A histidine stands in a loop just past a helix of the target, offering a ring that can both stack and hydrogen-bond. The target is a post-transcriptional regulator from the Terrabacteria group, possibly a single domain of it, and the binder is an antibody Fv. All structures and outcomes here were computed, and none was confirmed by experiment.

Target: MDFEFSSKEELYQRVKPALRAKAMELKRLGYSHIKENDVWNYLIETKWCKAHDLMLSDIVNDILRANNEKIDMYLKEKLNGDRTQYFDKNLEIL

Starting design: VH: QVQLQQSGPELVRPGASVKMSCKASGYTKKYLPSHWVKQRPGQALEWIGMIAMFDGETTLNQKFRGKATLNVDKSSNTAYMQLSSLTSEDSAVYYCARFNFFEDYWGQGTTLTVSS VL: DIQMTQSPASLSASVGETVTITCRASENINNRLTWYQQKQGKSPQLLVYNAKNLGEGVPSRFSGSGSGTQFSLKINSLQPEDFGGYFCQHSRTELYTFGGGTKLEVK

Predicted complex (target, then binder):
């Protein structure tokens, strides 16, 4: 059960250190516009939505190994199409 | 909020094909995969398959392999399902849905009647 | 494939009563169980995800419990709008199997 999550809020809090680490890597590599929430939304929408049974370790690995260029392309595509809705959606985590 | 609008009811003959649509409105057009579910009158829900709106990746219940074909039009945020070689066993309400672990959105259903 | 056995198939109750619906999986599904409500002639709507977390906007009189192979949905103090169909579903594998459903009718 330590590798299982129950709620979206629980999962976010448990993986927040990984999201922060990934965001720091992105900033160091010139992607300073990509924040913790952007990494989270990218994975929710493109990878985890297709998963059937995710364990916490899989999720942490996905965060840390996410392709920086693909996150950037995702964010650019999202902002071009749904800029206002994208910002409003970031509040759903809380 | 997200709304899924499905195409209207269909009345078709055995052996024909039919194509249904499911158009999403709201901000979810880019991320949640489209799922399709069959429900015969008084029966349980039966999962047909899913297609990722972002990249078109499809997963199909093996029971519906050769029966159902899933497609997307990303620009119109519309998912499609085609059913082929129709028989009376295909008469049902077909739902589209967008969901993940935490949330779901369902269309109103499309009624398909296959009759000779 | 994982089979979901839901009981009872039908249930009669009065407004204000408390009812419990159960769902059994043929093998361990951890907490990967979802409860849906489906009113007559309407599409399903999420009630509970991952066995015990209420969906958005779902009243607190609903509660889910269980893990592994045995799961329950409890509805405290039934309201008129709670009558209808209830389905469980697992998401442990890529084949999303539903339970047979429970029809909750007014007595």
């Amino acid at each position: 059960m330590d590798f299982e999550f129950s709620s979206k809020e629980e999962l976010y809090q448990r993986v927040k250190p990984a999201l922060r680490a990934k965001a720091m890597e992105l900033k160091r590599l010139g992607y300073s516009h990509i924040k913790e929430n952007d990494v989270w939304n990218y994975l929710i929408e493109t990878k985890w939505c297709k998963a059937h049974d995710l364990m916490l370790s899989d999720i942490v690995n996905d965060i840390l190994r996410a392709n920086n260029e693909k996150i950037d392309m995702y964010l650019k595509e999202k902002l071009n199409g749904d800029r206002t809705q994208y910002f409003d959606k970031n509040l759903e985590i809380l | 909020q997200v709304q899924l609008q499905q195409s209207g009811p269909e009345l078709v003959r055995p052996g024909a094909s039919v194509k249904m649509s499911c158009k999403a409105s709201g901000y979810t057009k880019k991320y949640l995969p489209s799922h399709w579910v069959k429900q015969r009158p008084g029966q349980a829900l039966e999962w047909i398959g899913m297609i990722a709106m972002f990249d078109g990746e499809t997963t199909l219940n093996q029971k519906f392999r050769g029966k159902a074909t899933l497609n997307v039009d990303k620009s119109s945020n519309t998912a499609y399902m085609q059913l082929s070689s129709l028989t009376s066993e295909d008469s049902a309400v077909y739902y589209c849905a967008r969901f993940n672990f935490f949330e779901d959105y369902w269309g109103q259903g499309t009624t398909l009647t296959v009759s000779s | 494939d994982i089979q979901m056995t839901q009981s009872p198939a039908s249930l009669s109750a009065s407004v204000g009563e408390t009812v419990t619906i159960t769902c059994r999986a043929s093998e361990n599904i951890n907490n990967r169980l979802t409860w849906y409500q489906q009113k007559q002639g309407k599409s399903p709507q999420l009630l509970v995800y991952n066995a015990k977390n209420l969906g958005e906007g779902v009243p607190s009189r609903f509660s889910g419990s269980g893990s592994g192979t045995q799961f329950s949905l409890k509805i405290n103090s039934l309201q008129p709008e709670d009558f209808g169909g209830y389905f469980c579903q697992h998401s442990r594998t890529e084949l999303y199997t539903f339970g047979g459903g429970t029809k909750l009718e007014v007595k």

Binder residues are marked HC (heavy chain) or LC (light chain), and unmarked residues belong to the target. Numbering is sequential along each chain. At the start, the histidine, His52, lay against LC Tyr96, while HC Phe102 sat among Phe5, Lys8 and Leu11. HC Asp55 and HC Glu57 formed salt bridges with Lys50.

The first design combined HC Tyr31Trp with LC Arg92Lys, and predicted binding was essentially unchanged. The larger ring in CDR-H1 kept Glu45 and also reached Tyr74, Glu77 and Lys78, while the lysine in CDR-L3 preserved the salt bridge to Asp53. The extra contact brought no evident gain, and the starting sequence remained the working design.

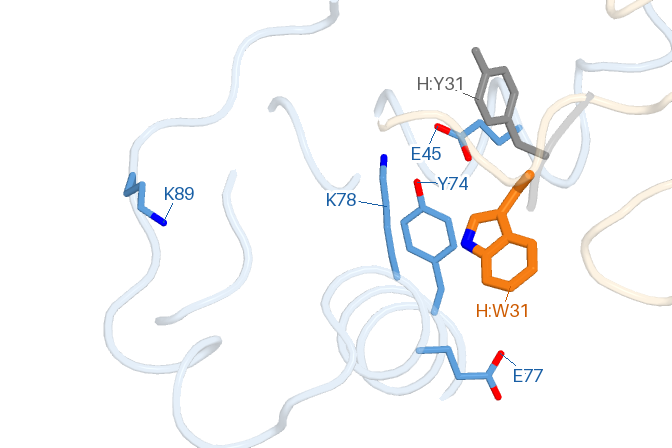
HC Tyr31Trp near Glu45, Tyr74, Glu77 and Lys78, with the old side chain gray, the new one orange and target residues blue. The close-ups each come from a single predicted structure, whose polar contacts are dashed; some don't hold up in repeat predictions, and the text doesn't count them.

With HC Asp55Trp and LC Arg32Phe, the antibody was less likely to bind, by the model. The aspartate in CDR-H2 had paired with Lys50, and the arginine in CDR-L1 had paired with Asp53 and hydrogen-bonded to the backbone of Phe5 and Leu54. Neutral rings cannot form those salt bridges, but the model placed this design too uncertainly to show what they did instead.

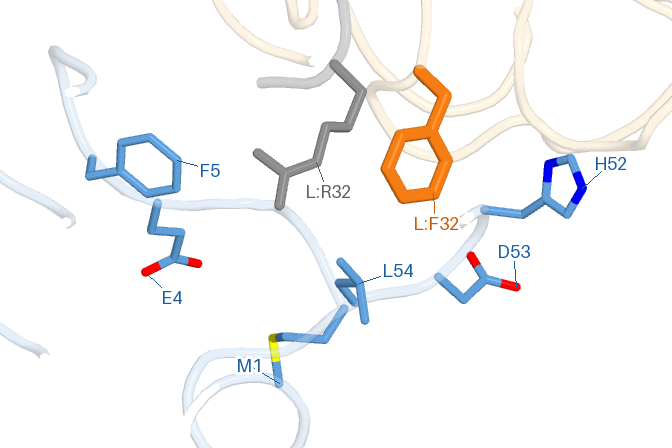
LC Arg32Phe with Phe5, His52, Asp53 and Leu54.

HC Lys29Phe together with LC Glu94Pro greatly improved predicted binding and became the working design. In CDR-H1, the lysine had made no lasting contact and the phenylalanine only grazed Glu45. In CDR-L3, proline lay against His52 as glutamate had. The binder shifted, however: HC Phe101 left Phe5 and His52 and gained Met1, HC Phe102 reached Trp40, and HC Glu103 formed a salt bridge with Lys8. The gain probably came from this reseating of CDR-H3, though neither substitution can be credited alone.

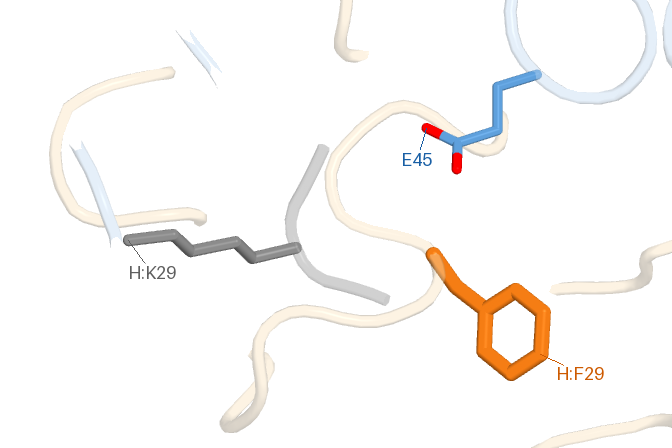
HC Lys29Phe beside Glu45, with the old binder laid onto the new pose.

The pair HC Phe54Tyr and HC Phe102Trp was predicted to stabilize the complex and was carried forward. The tyrosine in CDR-H2 kept Thr46 and restored a contact with Tyr74. The tryptophan in CDR-H3 retained Phe5, Lys8 and Trp40 and exchanged Leu11 for Ile44. A broader ring plausibly filled this largely hydrophobic patch better, and the design advanced even though CDR-L1 lost some contacts.

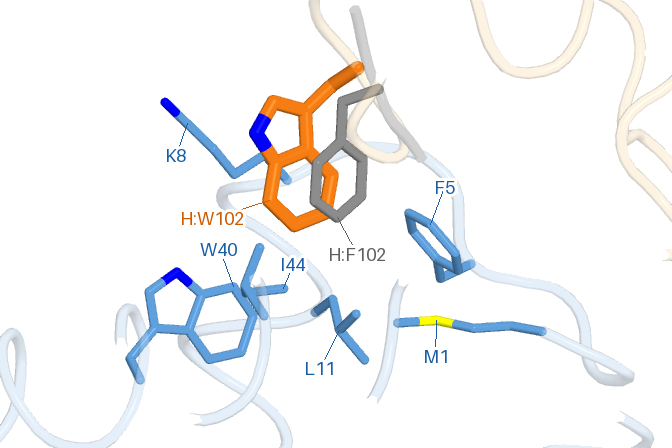
HC Phe102Trp among Phe5, Lys8, Leu11, Trp40 and Ile44.

Adding HC Thr28Ser and LC Pro94His made the antibody more likely to bind, by the model, and both entered the working design. The threonine in CDR-H1 had only brushed Lys78, and serine made no regular contact. Histidine took over the proline's place against His52. Ring-to-ring contact may have helped, but the contacts changed too little to explain the gain.

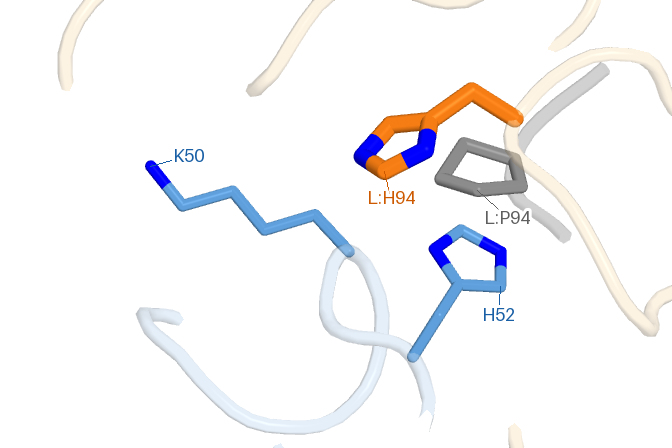
LC Pro94His near Lys50 and His52, with the old binder laid onto the new pose.

Predicted binding was sharply reduced by HC Tyr27Trp with LC Arg32Trp. The tyrosine in CDR-H1 had by then settled against Lys78, Leu79 and Asp82, and tryptophan lost Leu79. The arginine had come to lie on Met1 and form a salt bridge with Asp2. Its replacement moved along to Phe3, Glu4 and Phe5, with no charge to offer this acidic stretch. The working design stayed as it was.

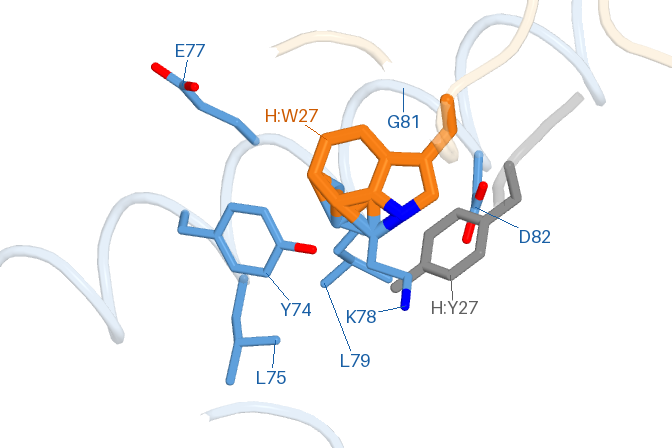
HC Tyr27Trp beside Lys78, Leu79 and Asp82.

A design carrying HC Tyr27His and LC Thr93Lys was predicted to destabilize the complex and was set aside. The smaller, more polar ring kept only a glancing contact with Lys78. In CDR-L3, the backbone hydrogen bond from LC Thr93 to His52 disappeared, and the lysine hardly reached Asp53. Since lysine has the same backbone groups, the loop had probably moved.

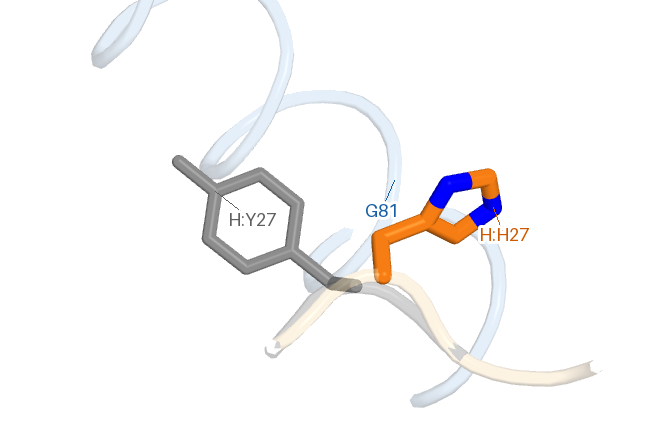
HC Tyr27His near Gly81, with the old binder laid onto the new pose.

LC Asn30Arg and LC Tyr96Gln left the antibody much less likely to bind, by the model. The arginine in CDR-L1 turned a faint contact with Asp2 into a salt bridge and also touched Glu4. The glutamine in CDR-L3, however, kept neither the tyrosine's packing nor its hydrogen bond with His52, and the salt bridge from HC Glu103 to Lys8 also vanished. The new charge pair apparently could not offset these losses.

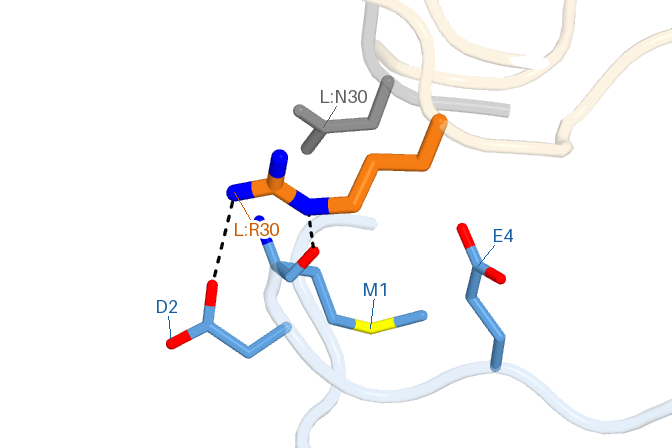
LC Asn30Arg with Met1, Asp2 and Glu4.

For HC Tyr27Phe with HC Phe101His, predicted binding was greatly reduced. Without its hydroxyl, the CDR-H1 ring lost its hold on Lys78, Leu79 and Asp82. In CDR-H3, HC Phe101 had nestled among Met1, Ile44, Trp48 and Cys49. Histidine kept Met1 and Cys49 and hydrogen-bonded to the Trp48 backbone, but gave up packing with Ile44 and Trp48. A polar ring seemed a poor match for so nonpolar a pocket.

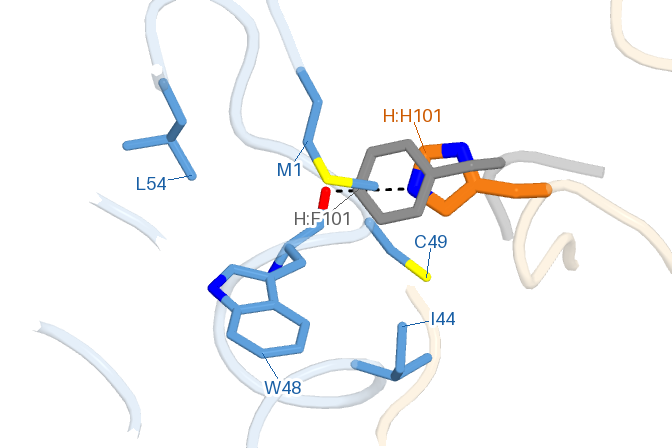
HC Phe101His among Met1, Ile44, Trp48 and Cys49.

Combining HC Tyr54Met with LC Asn30Arg was predicted to destabilize the complex. In the working design, the tyrosine lay against Thr46, Tyr74 and Glu77 and hydrogen-bonded to Glu77. Methionine, with neither ring nor hydroxyl, kept only Thr46. The arginine again paired with Asp2, and again the design was not kept.

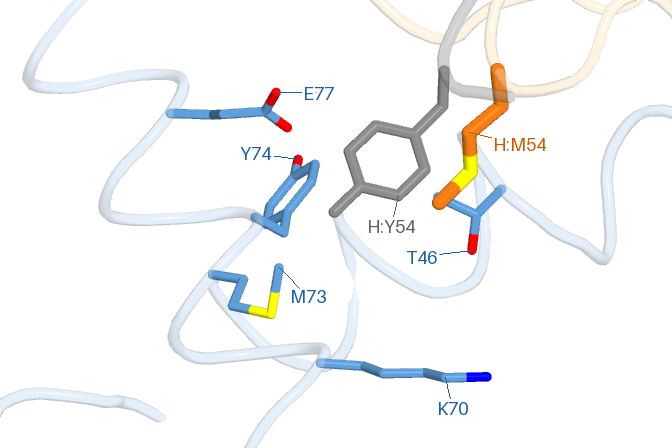
HC Tyr54Met near Thr46, Tyr74 and Glu77.

HC Pro33Glu alongside LC Ser91Thr strongly reduced predicted binding. The proline in CDR-H1 had rested on Cys49, which glutamate scarcely reached. In CDR-L3, threonine met Lys50 where serine had only skimmed His52. The binder shifted, and HC Tyr31 lost Lys78 and its backbone hydrogen bond to Glu45. Replacing a rigid, nonpolar residue with a flexible, charged one may have unsettled CDR-H1.

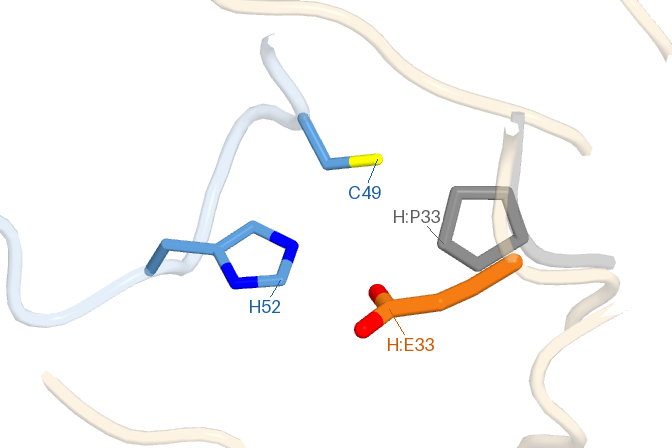
HC Pro33Glu near Cys49 and His52, with the old binder laid onto the new pose.

The design with HC Asp55Met and LC Tyr96His was far less likely to bind, by the model. Neither new side chain held on to the target. Uncharged methionine gave up the salt bridge to Lys50, and histidine, though aromatic and able to hydrogen-bond, was perhaps too short to engage His52 as tyrosine had.

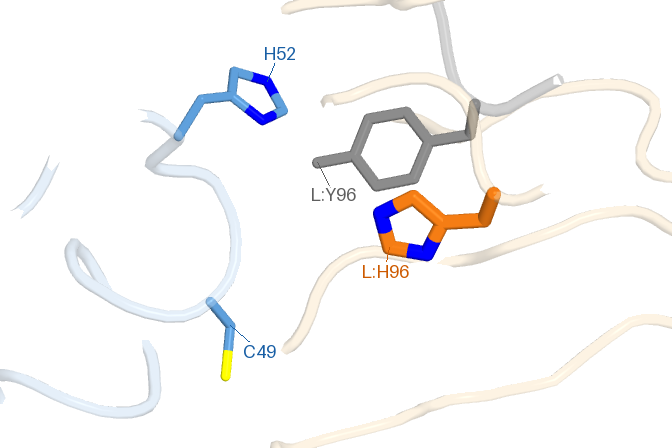
LC Tyr96His near Cys49 and His52.

When HC Tyr27Phe was paired with LC Tyr96Ser, predicted binding was reduced. This time the phenylalanine stayed on the target, keeping Lys78 but trading Leu79 and Asp82 for Glu77 and Gly81. Serine offered a hydroxyl without the ring that carries it outward, and lost His52. Like glutamine and histidine, it suggested that the position needed tyrosine's full reach.

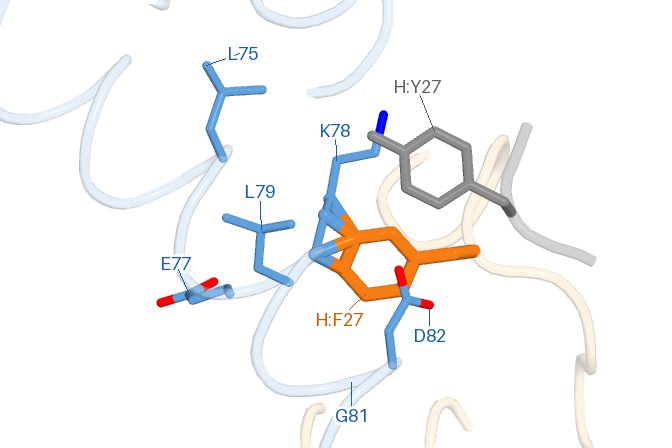
HC Tyr27Phe beside Glu77, Lys78, Leu79, Gly81 and Asp82.

HC Tyr31Gly with HC Tyr54Ile was predicted to destabilize the complex. Glycine preserved the backbone hydrogen bond to Glu45 but lost the ring's packing against Glu45, Tyr74 and Lys78. Isoleucine, like methionine before it, touched only Thr46, and the neighboring HC Asp55 lost its salt bridge to Lys50. Removing both rings probably left the helix around Tyr74 poorly covered.

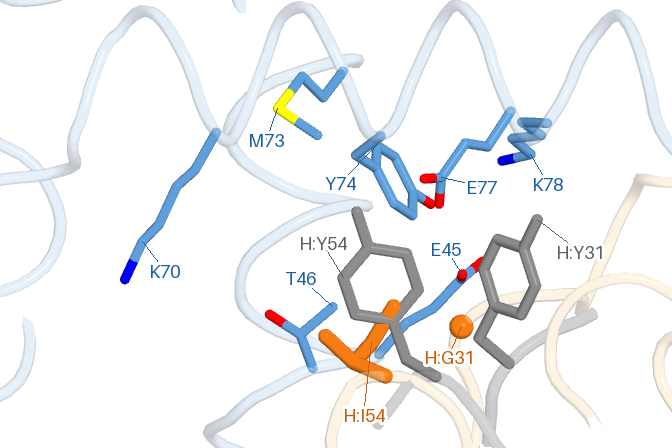
HC Tyr54Ile and HC Tyr31Gly with Glu45, Thr46, Tyr74, Glu77 and Lys78.

With HC Leu32Trp and LC Tyr49Arg, the antibody became much less likely to bind, by the model. The leucine in CDR-H1 had fitted against Glu45 and Cys49, whereas tryptophan met Leu94 at the target's C terminus. The framework tyrosine had lain against Phe5, and arginine found no stable partner. The binder moved and CDR-H1 lost contacts with Lys78, suggesting that the tryptophan may have been too bulky for the leucine's place.

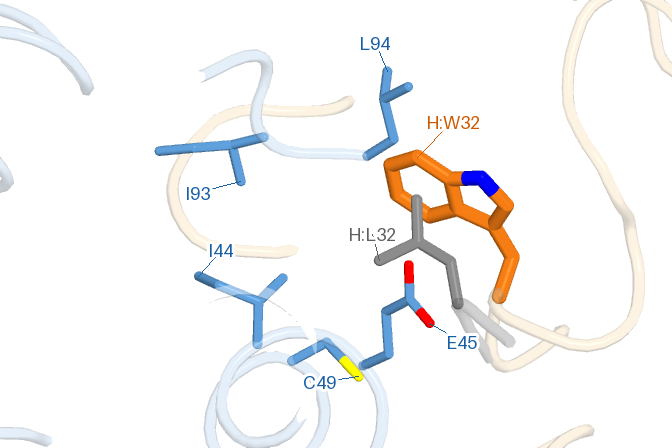
HC Leu32Trp with Glu45, Cys49 and Leu94.

The best design overall was the fifth, which differed from the start by HC Thr28Ser, HC Lys29Phe, HC Phe54Tyr, HC Phe102Trp and LC Glu94His. Its predicted binding was greatly improved over the start, and the model was confident of its interface.

Final design: VH: QVQLQQSGPELVRPGASVKMSCKASGYSFKYLPSHWVKQRPGQALEWIGMIAMYDGETTLNQKFRGKATLNVDKSSNTAYMQLSSLTSEDSAVYYCARFNFWEDYWGQGTTLTVSS VL: DIQMTQSPASLSASVGETVTITCRASENINNRLTWYQQKQGKSPQLLVYNAKNLGEGVPSRFSGSGSGTQFSLKINSLQPEDFGGYFCQHSRTHLYTFGGGTKLEVK

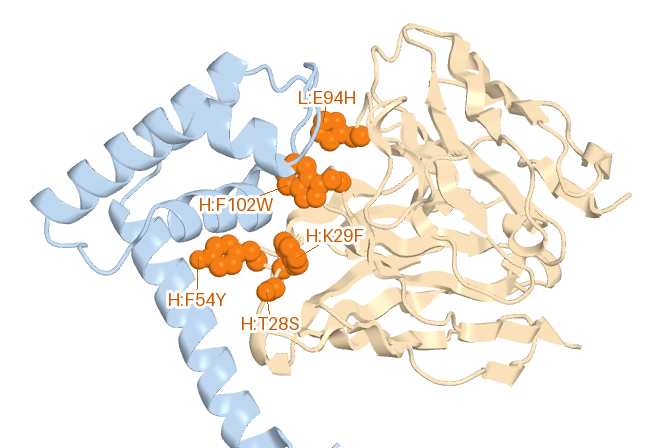
The final complex, with the target pale blue, the binder pale orange and the side chains that differ from the start as orange spheres.

Because substitutions came in pairs, the preferences at single positions remain inferences. The predictions favored large nonpolar rings in CDR-H3, with HC Phe101 against Met1, Ile44, Trp48 and Cys49, and HC Trp102 against Phe5, Lys8, Trp40 and Ile44. They favored holding His52 with LC Tyr96, LC His94 and the backbone of LC Thr93. Along the helix from Tyr74 to Asp82, they favored tyrosines at HC 27 and HC 54 and an aromatic ring at HC 31. Cys49 was best served by the moderately sized, nonpolar HC Leu32 and HC Pro33.

The favored design also matched the surrounding charges: HC Asp55 and HC Glu57 with Lys50, HC Glu103 with Lys8, HC Lys74 with Glu77, LC Arg32 with Asp2, and LC Arg92 with Asp53, where lysine appeared to serve as well. The predictions argued against replacing the tyrosines at HC 27, HC 54 and LC 96, neutralizing HC Asp55 or LC Arg32, and putting bulk or charge beside Cys49. An added salt bridge at the edge did not rescue any design that had given up an aromatic contact.